# Minibinder interface with a helix-turn-helix type 11 domain-containing protein

The target is a helix-turn-helix type 11 domain-containing protein from Bacteroidia.

Target sequence: MKMVDVLERMEESIHQASTGAPDEFARRLGISTRTLYNYLHFLRDRGAPILYSRARETYYYEFPGKMMIKFEPE

Starting binder sequence: SFLSKLSDKQLNSLLNAFQNAIAEAFKEEVENGEIDTPEARALYEKFFGSGEKPSPEEAEEFWEELHAIEAAQEAQ

Computed backbone of the complex, before any changes:
Amino acid sequence: MKMVDVLERMEESIHQASTGAPDEFARRLGISTRTLYNYLHFLRDRGAPILYSRARETYYYEFPGKMMIKFEPE
Amino acid sequence: SFLSKLSDKQLNSLLNAFQNAIAEAFKEEVENGEIDTPEARALYEKFFGSGEKPSPEEAEEFWEELHAIEAAQEAQ
Repeated sequence: MKMVDVLERMEESIHQASTGAPDEFARRLGISTRTLYNYLHFLRDRGAPILYSRARETYYYEFPGKMMIKFEPE
Repeated sequence: SFLSKLSDKQLNSLLNAFQNAIAEAFKEEVENGEIDTPEARALYEKFFGSGEKPSPEEAEEFWEELHAIEAAQEAQ
């Protein structure tokens, strides 16, 4: 599976608030939990509003929609 | 998905940055001894043993091989 496919699966799971806890999310993506944290950190640094809910055991976007503001160098 | 709203240039920049971040994290983890499996050491030697930074094409190949190793380990 290519990296773009992992990122798309990750984004969709977070969008649907259906990731599971960090270990389960990493397992589903086929990556280590450490690699998952690196992905999440990278996305947050670029402005993705990713939060984690312990009660729901899922990552989710605080406000889904058109959030693209910090990805481009242009 | 929000990825589909990026221009081609924005998407390529994001993917390159992800590939570099993952490669650097893996490199450091092997060098620090946090990963010490025959598969990880072989991958490290293949892509980092020369001391040269992988080309963009090599970084993509690296990621695919790393993903396959991690996916096999997570499937147990």

All structures and outcomes described here are computed predictions, unverified by measurement.

## Helix 1 and its flanking loops

The first trial makes E34Q in the starting design, changing a loop glutamate that forms a salt bridge with target R34. Computed scoring places it level with the start, which remains the incumbent, the best design so far. The glutamine hydrogen-bonds to the same arginine, suggesting that a neutral polar partner can stand in for a charged one.

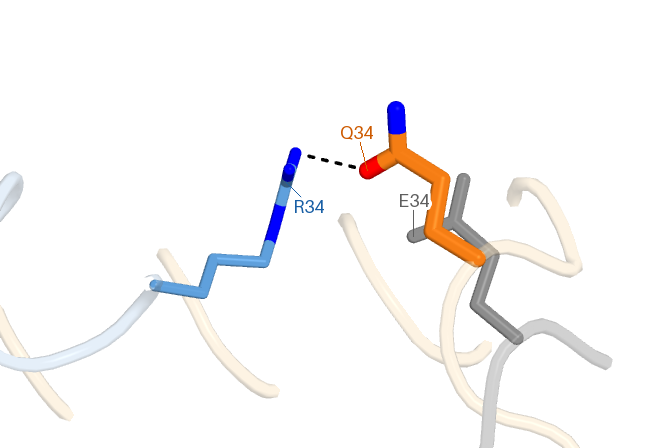
E34Q beside target R34, with the old side chain in gray, the new one in orange and the target in blue. Throughout, dashed lines are the polar contacts of just the one model drawn; the text goes by what most predictions agree on, which may be fewer bonds.

K9R changes a helix 1 lysine that has no lasting contact with the target. The substitution seems inconsequential for predicted binding and is not kept. Arginine finds no steady partner either, so the swap probably just preserves a positive charge outside the interface.

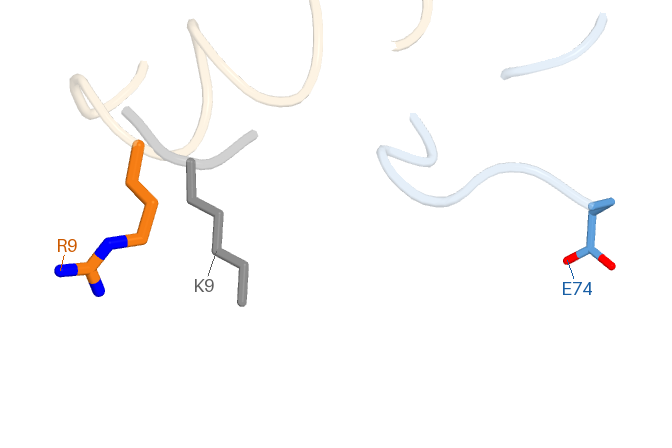
K9R, shown with the target's E74.

I22M replaces a helix 1 isoleucine that rests against target Y39. Under this variant, the interaction is expected to be essentially unaffected, and the incumbent stands. Methionine lies against target N38 instead, and binder W63 loses its hydrogen bond to target Y39. A second hydrophobic shape apparently fits here, even with some rearrangement nearby.

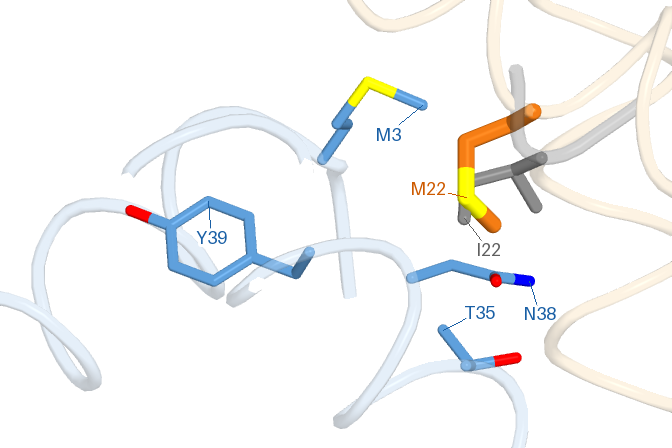
I22M among target M3, T35, N38 and Y39.

F2M alters the binder's N-terminal loop, where the phenylalanine touches target E11, M67, M68 and F71. The prediction ranks it about even with the incumbent, so phenylalanine stays. Of those partners, methionine retains only M67, which suggests that the ring's wider reach adds little in this design.

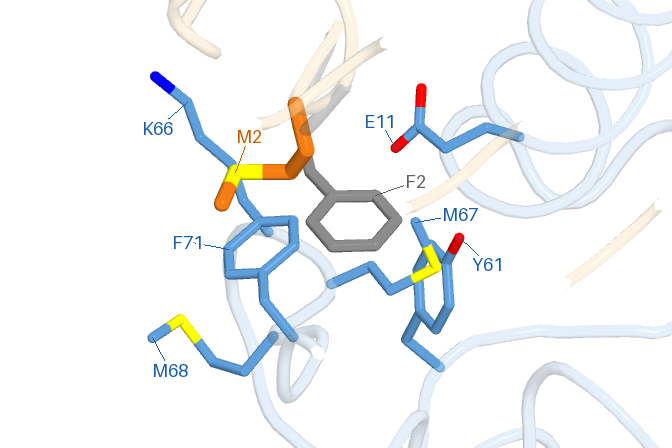
F2M with target E11, M67, M68 and F71 among its neighbours.

L15V shortens a helix 1 leucine lying against target M3 and V4. In the incumbent, it appears to make little difference to modelled binding and is not carried forward. Valine still reaches target V4, which binder L11 now touches as well. A somewhat smaller hydrophobic side chain seems sufficient to cover this patch.

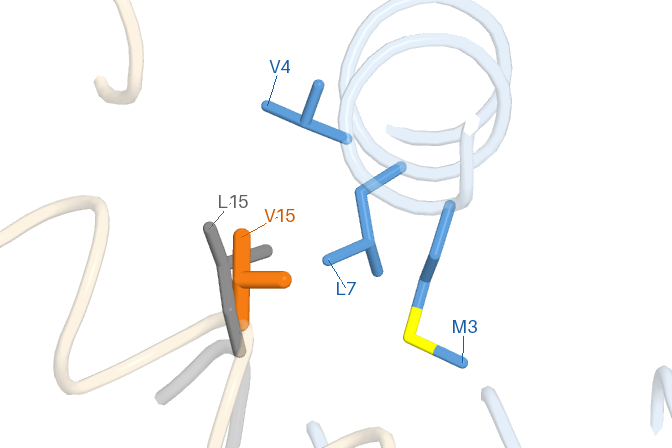
L15V facing target M3, V4 and L7.

L14F enlarges the neighbouring leucine, which contacts target F42 and F71. Computed scoring places it far above the incumbent, and it becomes the new incumbent. The new ring sits against target F42, while binder A21 gains contact with that same residue and binder I35 with target R34. A larger, aromatic side chain may fill this hydrophobic surface better and help seat the helix, though the contacts alone do not explain the size of the gain.

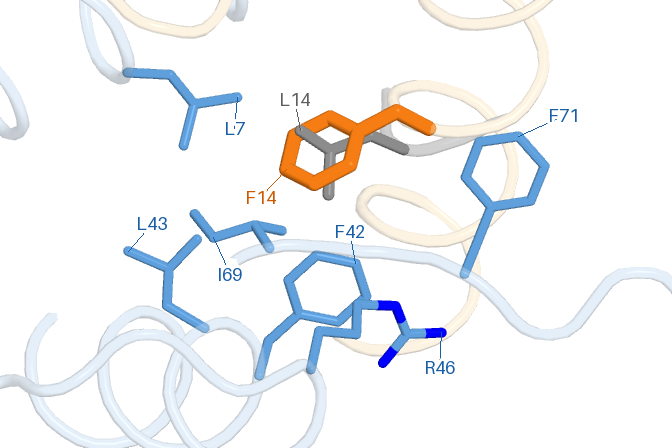
L14F with target L7, F42, L43, R46, I69 and F71.

## Around target M3 and F71

W63T, made on the L14F design, replaces a helix 3 tryptophan that touches target K2, M3 and V6 and hydrogen-bonds to target Y39. The interaction is predicted to be largely unaffected, and tryptophan is retained. Threonine keeps only the contact with target M3. Binder F14 shifts from target F42 to L7, and binder F18 reaches target L43, so repacking along helix 1 may offset the loss.

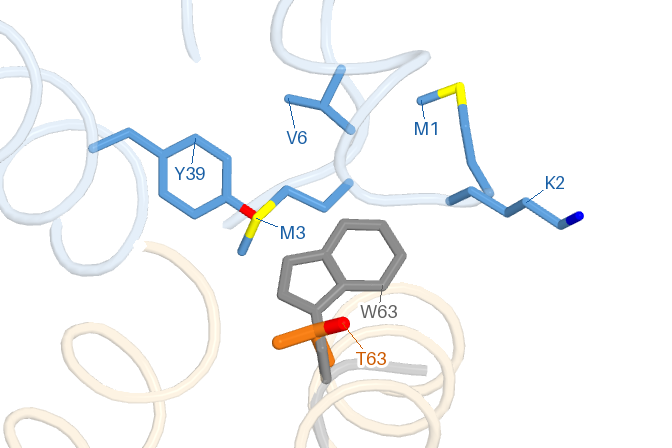
W63T near target M1, K2, M3, V6 and Y39.

Q10M changes a helix 1 glutamine that only grazes target F71. The model ranks it far below the incumbent, and it is dropped. Methionine makes no stable contact with the target, and the rest of the interface is unchanged. Such a small change in contacts leaves the large penalty unexplained.

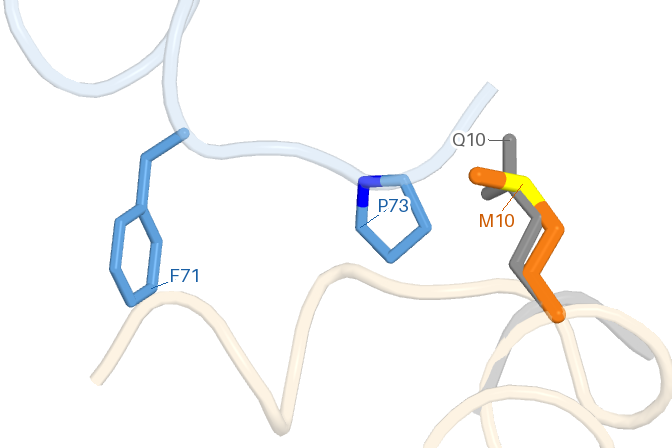
Q10M, shown with target F71 and P73.

Q19F puts an aromatic ring in place of a helix 1 glutamine that leans on target M3. It seems strongly unfavourable to predicted binding and is not kept. Phenylalanine has no steady target partner. Elsewhere, binder A71 loses its backbone hydrogen bond to target G30, while binder H67 gains a bond there. The rigid ring may be unable to lie along the target methionine as the flexible glutamine does.

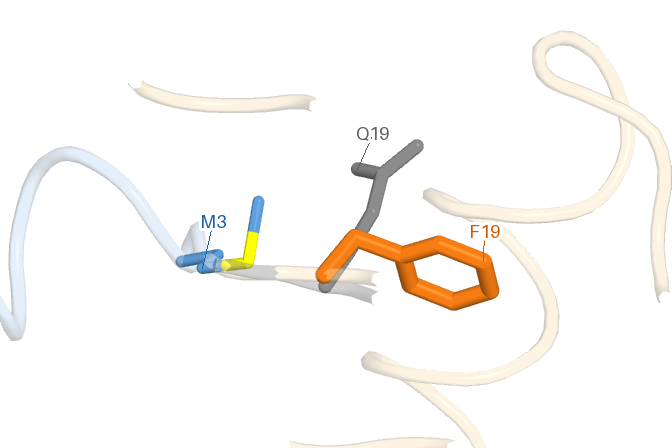
Q19F next to target M3.

## Helix 3 and the C-terminal half of helix 1

E74L replaces a glutamate near the end of binder helix 3 that touches target I31. Under this variant, the interaction is predicted to be favoured, and the incumbent becomes L14F+E74L. Leucine covers both G30 and I31 of the target. The glutamate has no salt bridge to the target to give up, so a nonpolar side chain is plausibly a better match for this uncharged stretch of loop.

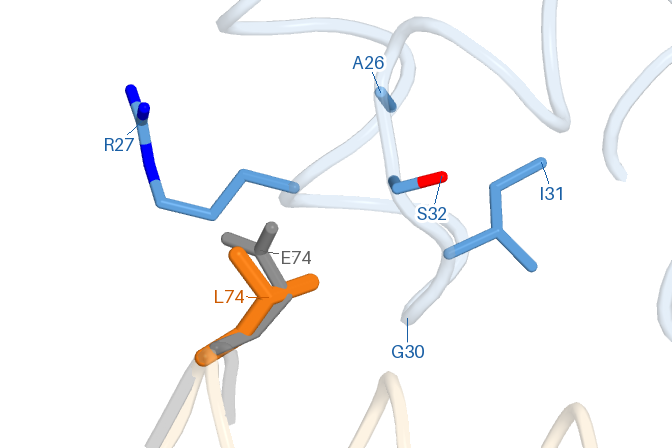
E74L alongside target A26, R27, G30, I31 and S32.

F18A removes a helix 1 ring that contacts target M3, L7, Y39 and F42. Computed scoring places it above the incumbent, and the substitution is carried forward. Alanine still touches target M3 and F42, and binder I22 now reaches target M3. Binder W63 trades its hydrogen bond with target Y39 for one with the backbone of target M1, and leaves target K2 for I31. The ring may have crowded the interface, so that removing it lets its neighbours settle.

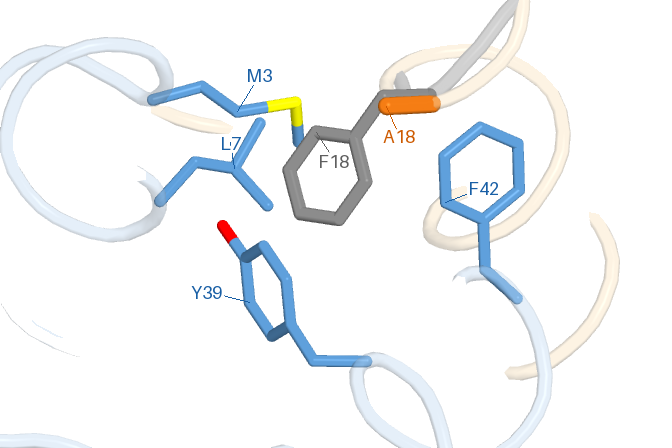
F18A amid target M3, L7, Y39 and F42.

E64W, made on L14F+F18A+E74L, replaces a helix 3 glutamate that forms a salt bridge with target K2. It appears highly unfavourable to modelled binding, so glutamate stays. Tryptophan lies against target M1 and K2, while binder W63 loses its bond to the target M1 backbone and its contact with target T35. The added bulk probably cannot repay the lost charge pair, and may also displace the adjacent tryptophan.

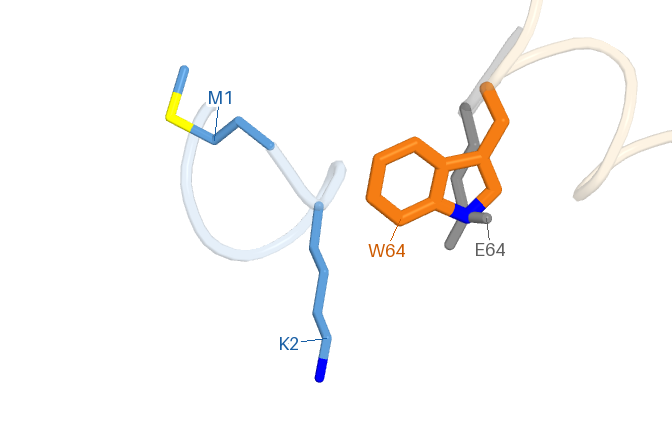
E64W beside target M1 and K2.

H67L changes a helix 3 histidine that both rests on target M1 and hydrogen-bonds to its backbone. The interaction is expected to be disfavoured, and the incumbent stands. Leucine keeps the contact, but its side chain cannot form the bond. Binder I22 also parts from target M3, and binder W63 from target I31, suggesting that the histidine helps hold the target's N-terminus in place.

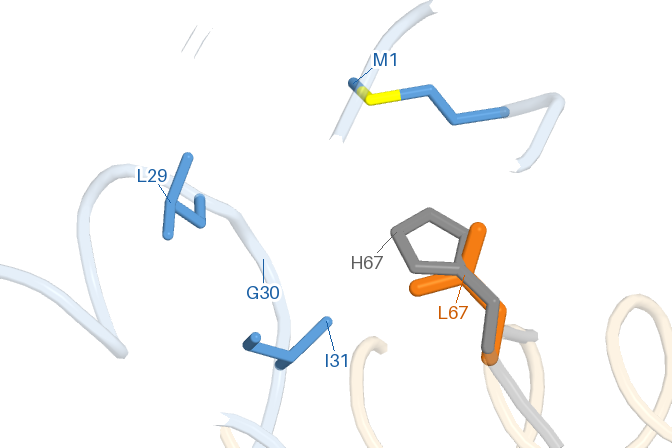
H67L with target M1, L29, G30 and I31.

E29D shortens a helix 1 glutamate that lies along target R34 and hydrogen-bonds to target N38. The prediction puts it level with the incumbent, and it is not adopted. Aspartate preserves both interactions and adds a salt bridge to target R34, while binder A18 loses touch with target M3. Either acid seems to suit this polar patch, with no net benefit from the extra charge pair.

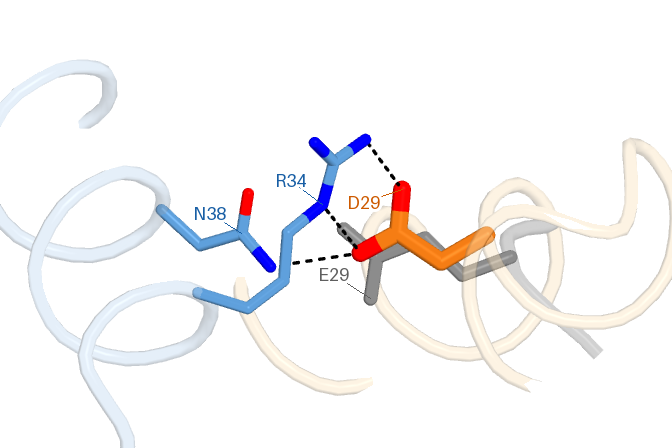
E29D facing target R34 and N38.

H67I returns to the histidine that touches target M1 and bonds to its backbone. In the incumbent, it seems unfavourable to predicted binding and is set aside. Like leucine, isoleucine contacts target M1 without a hydrogen bond, and binder I22 and W63 lose the same contacts as before. Two aliphatic shapes giving the same result point to the missing polar group as the likely cause.

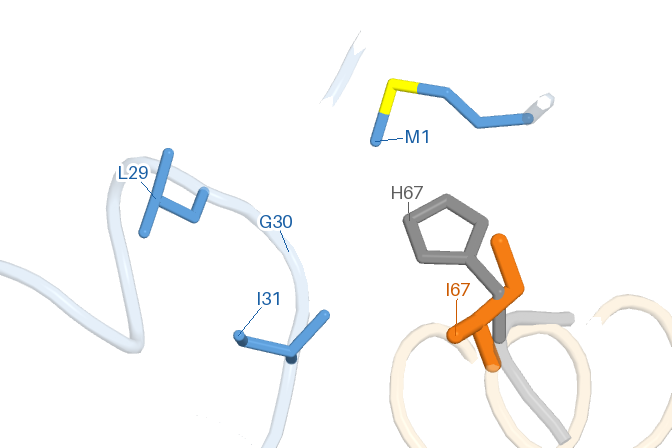
H67I near target M1, L29, G30 and I31.

## Helices 1 and 2 and the N-terminal loop

L15A trims the helix 1 leucine, which in the incumbent touches only target V4. Under this variant, the modelled interaction is disfavoured, so leucine remains. Alanine still meets target V4, and the binder's first residues gain contacts with target E11. However, binder E64 loses its salt bridge to target K2, and binder H67 its bond to target M1. Given that valine is tolerated, albeit in the starting design, some hydrophobic bulk here may be needed to position the target's N-terminal end.

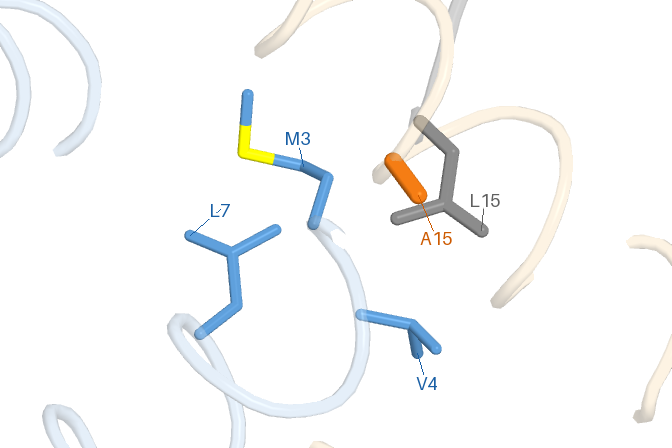
L15A opposite target M3, V4 and L7.

I22E puts a charge in place of the isoleucine that now contacts target M3, N38 and Y39. Computed scoring places it far below the incumbent, and it is discarded. Glutamate touches only target Y39, to which it hydrogen-bonds. Binder A25 loses its contact with target N38, and binder E29 its bond to that residue. With methionine tolerated earlier, the likely problem is the cost of burying a charge, which a hydrogen bond does not repay.

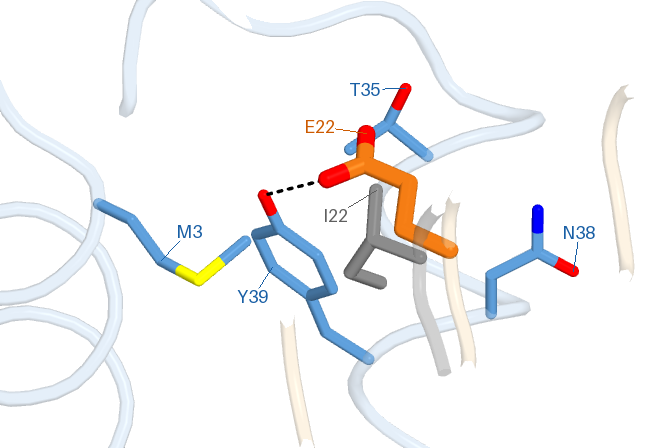
I22E among target M3, T35, N38 and Y39.

R41A removes a helix 2 arginine that makes no sustained contact with the target. It appears inconsequential for predicted binding and is not kept. Alanine is equally uninvolved, and although binder L6 slips off target F71, the position probably lies too far from the interface to matter much.

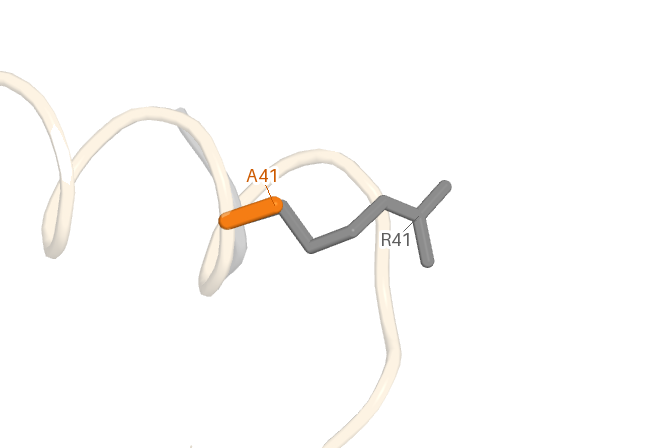
R41A, with no target residue near enough to be drawn.

L3P changes a leucine in the binder's N-terminal loop that sits against target L7 and E8. The interaction is predicted to be strongly disfavoured, and leucine is retained. Proline touches target V4 and E8 but not L7. Binder L6 leaves target F71, binder K5 approaches the like-charged target K66, and binder W63 loses its bond to target M1. Proline's restricted backbone may redirect the loop and unsettle the wider interface.

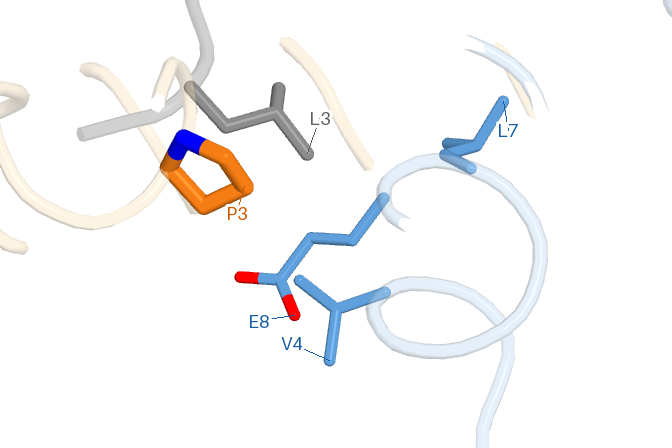
L3P beside target V4, L7 and E8.

## The whole interface

The best design overall is L14F+F18A+E74L. It ranks far above the start in predicted binding, and its interface is modelled with confidence.

Final binder sequence: SFLSKLSDKQLNSFLNAAQNAIAEAFKEEVENGEIDTPEARALYEKFFGSGEKPSPEEAEEFWEELHAIEAAQLAQ

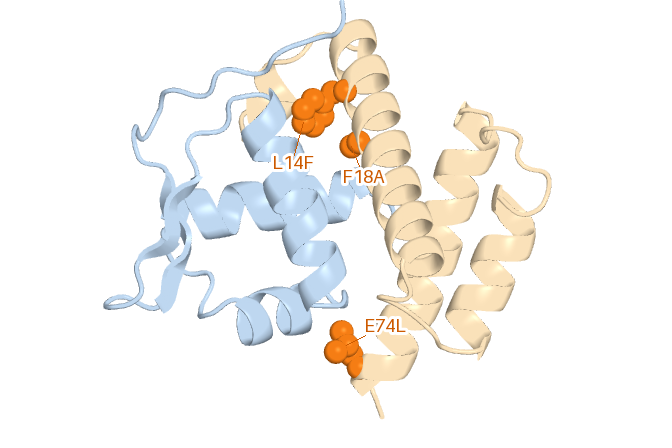
The final complex, with the target in pale blue, the binder in pale orange and the side chains that differ from the start as orange spheres.

The predictions favour a hydrophobic face on binder helix 1 with its bulk carefully placed. Phenylalanine at position 14 gives the largest gain and ends up against target L7, F42 and F71. With that ring present, position 18 does better as alanine than as phenylalanine. Position 22 suits a nonpolar side chain near target N38 and Y39, and position 15 appears to need more than alanine against target V4. In the binder's N-terminal loop, L3 extends this face to target L7 and E8.

On helix 3, the predictions favour polar partners for the target's N-terminus: glutamate at 64 for target K2, and histidine at 67 for the backbone of target M1. Leucine at 74 suits target G30 and I31. Binder positions 29 and 34, near target R34, accept conservative polar changes, and positions 2 and 63 tolerate smaller residues in the earlier designs despite their broad contacts.

The substitutions to avoid, by these predictions, are glutamate at 22, proline at 3, alanine at 15, tryptophan at 64 and aliphatic residues at 67. Added hydrophobicity is no general gain either, since glutamine is strongly preferred to methionine at 10 and to phenylalanine at 19.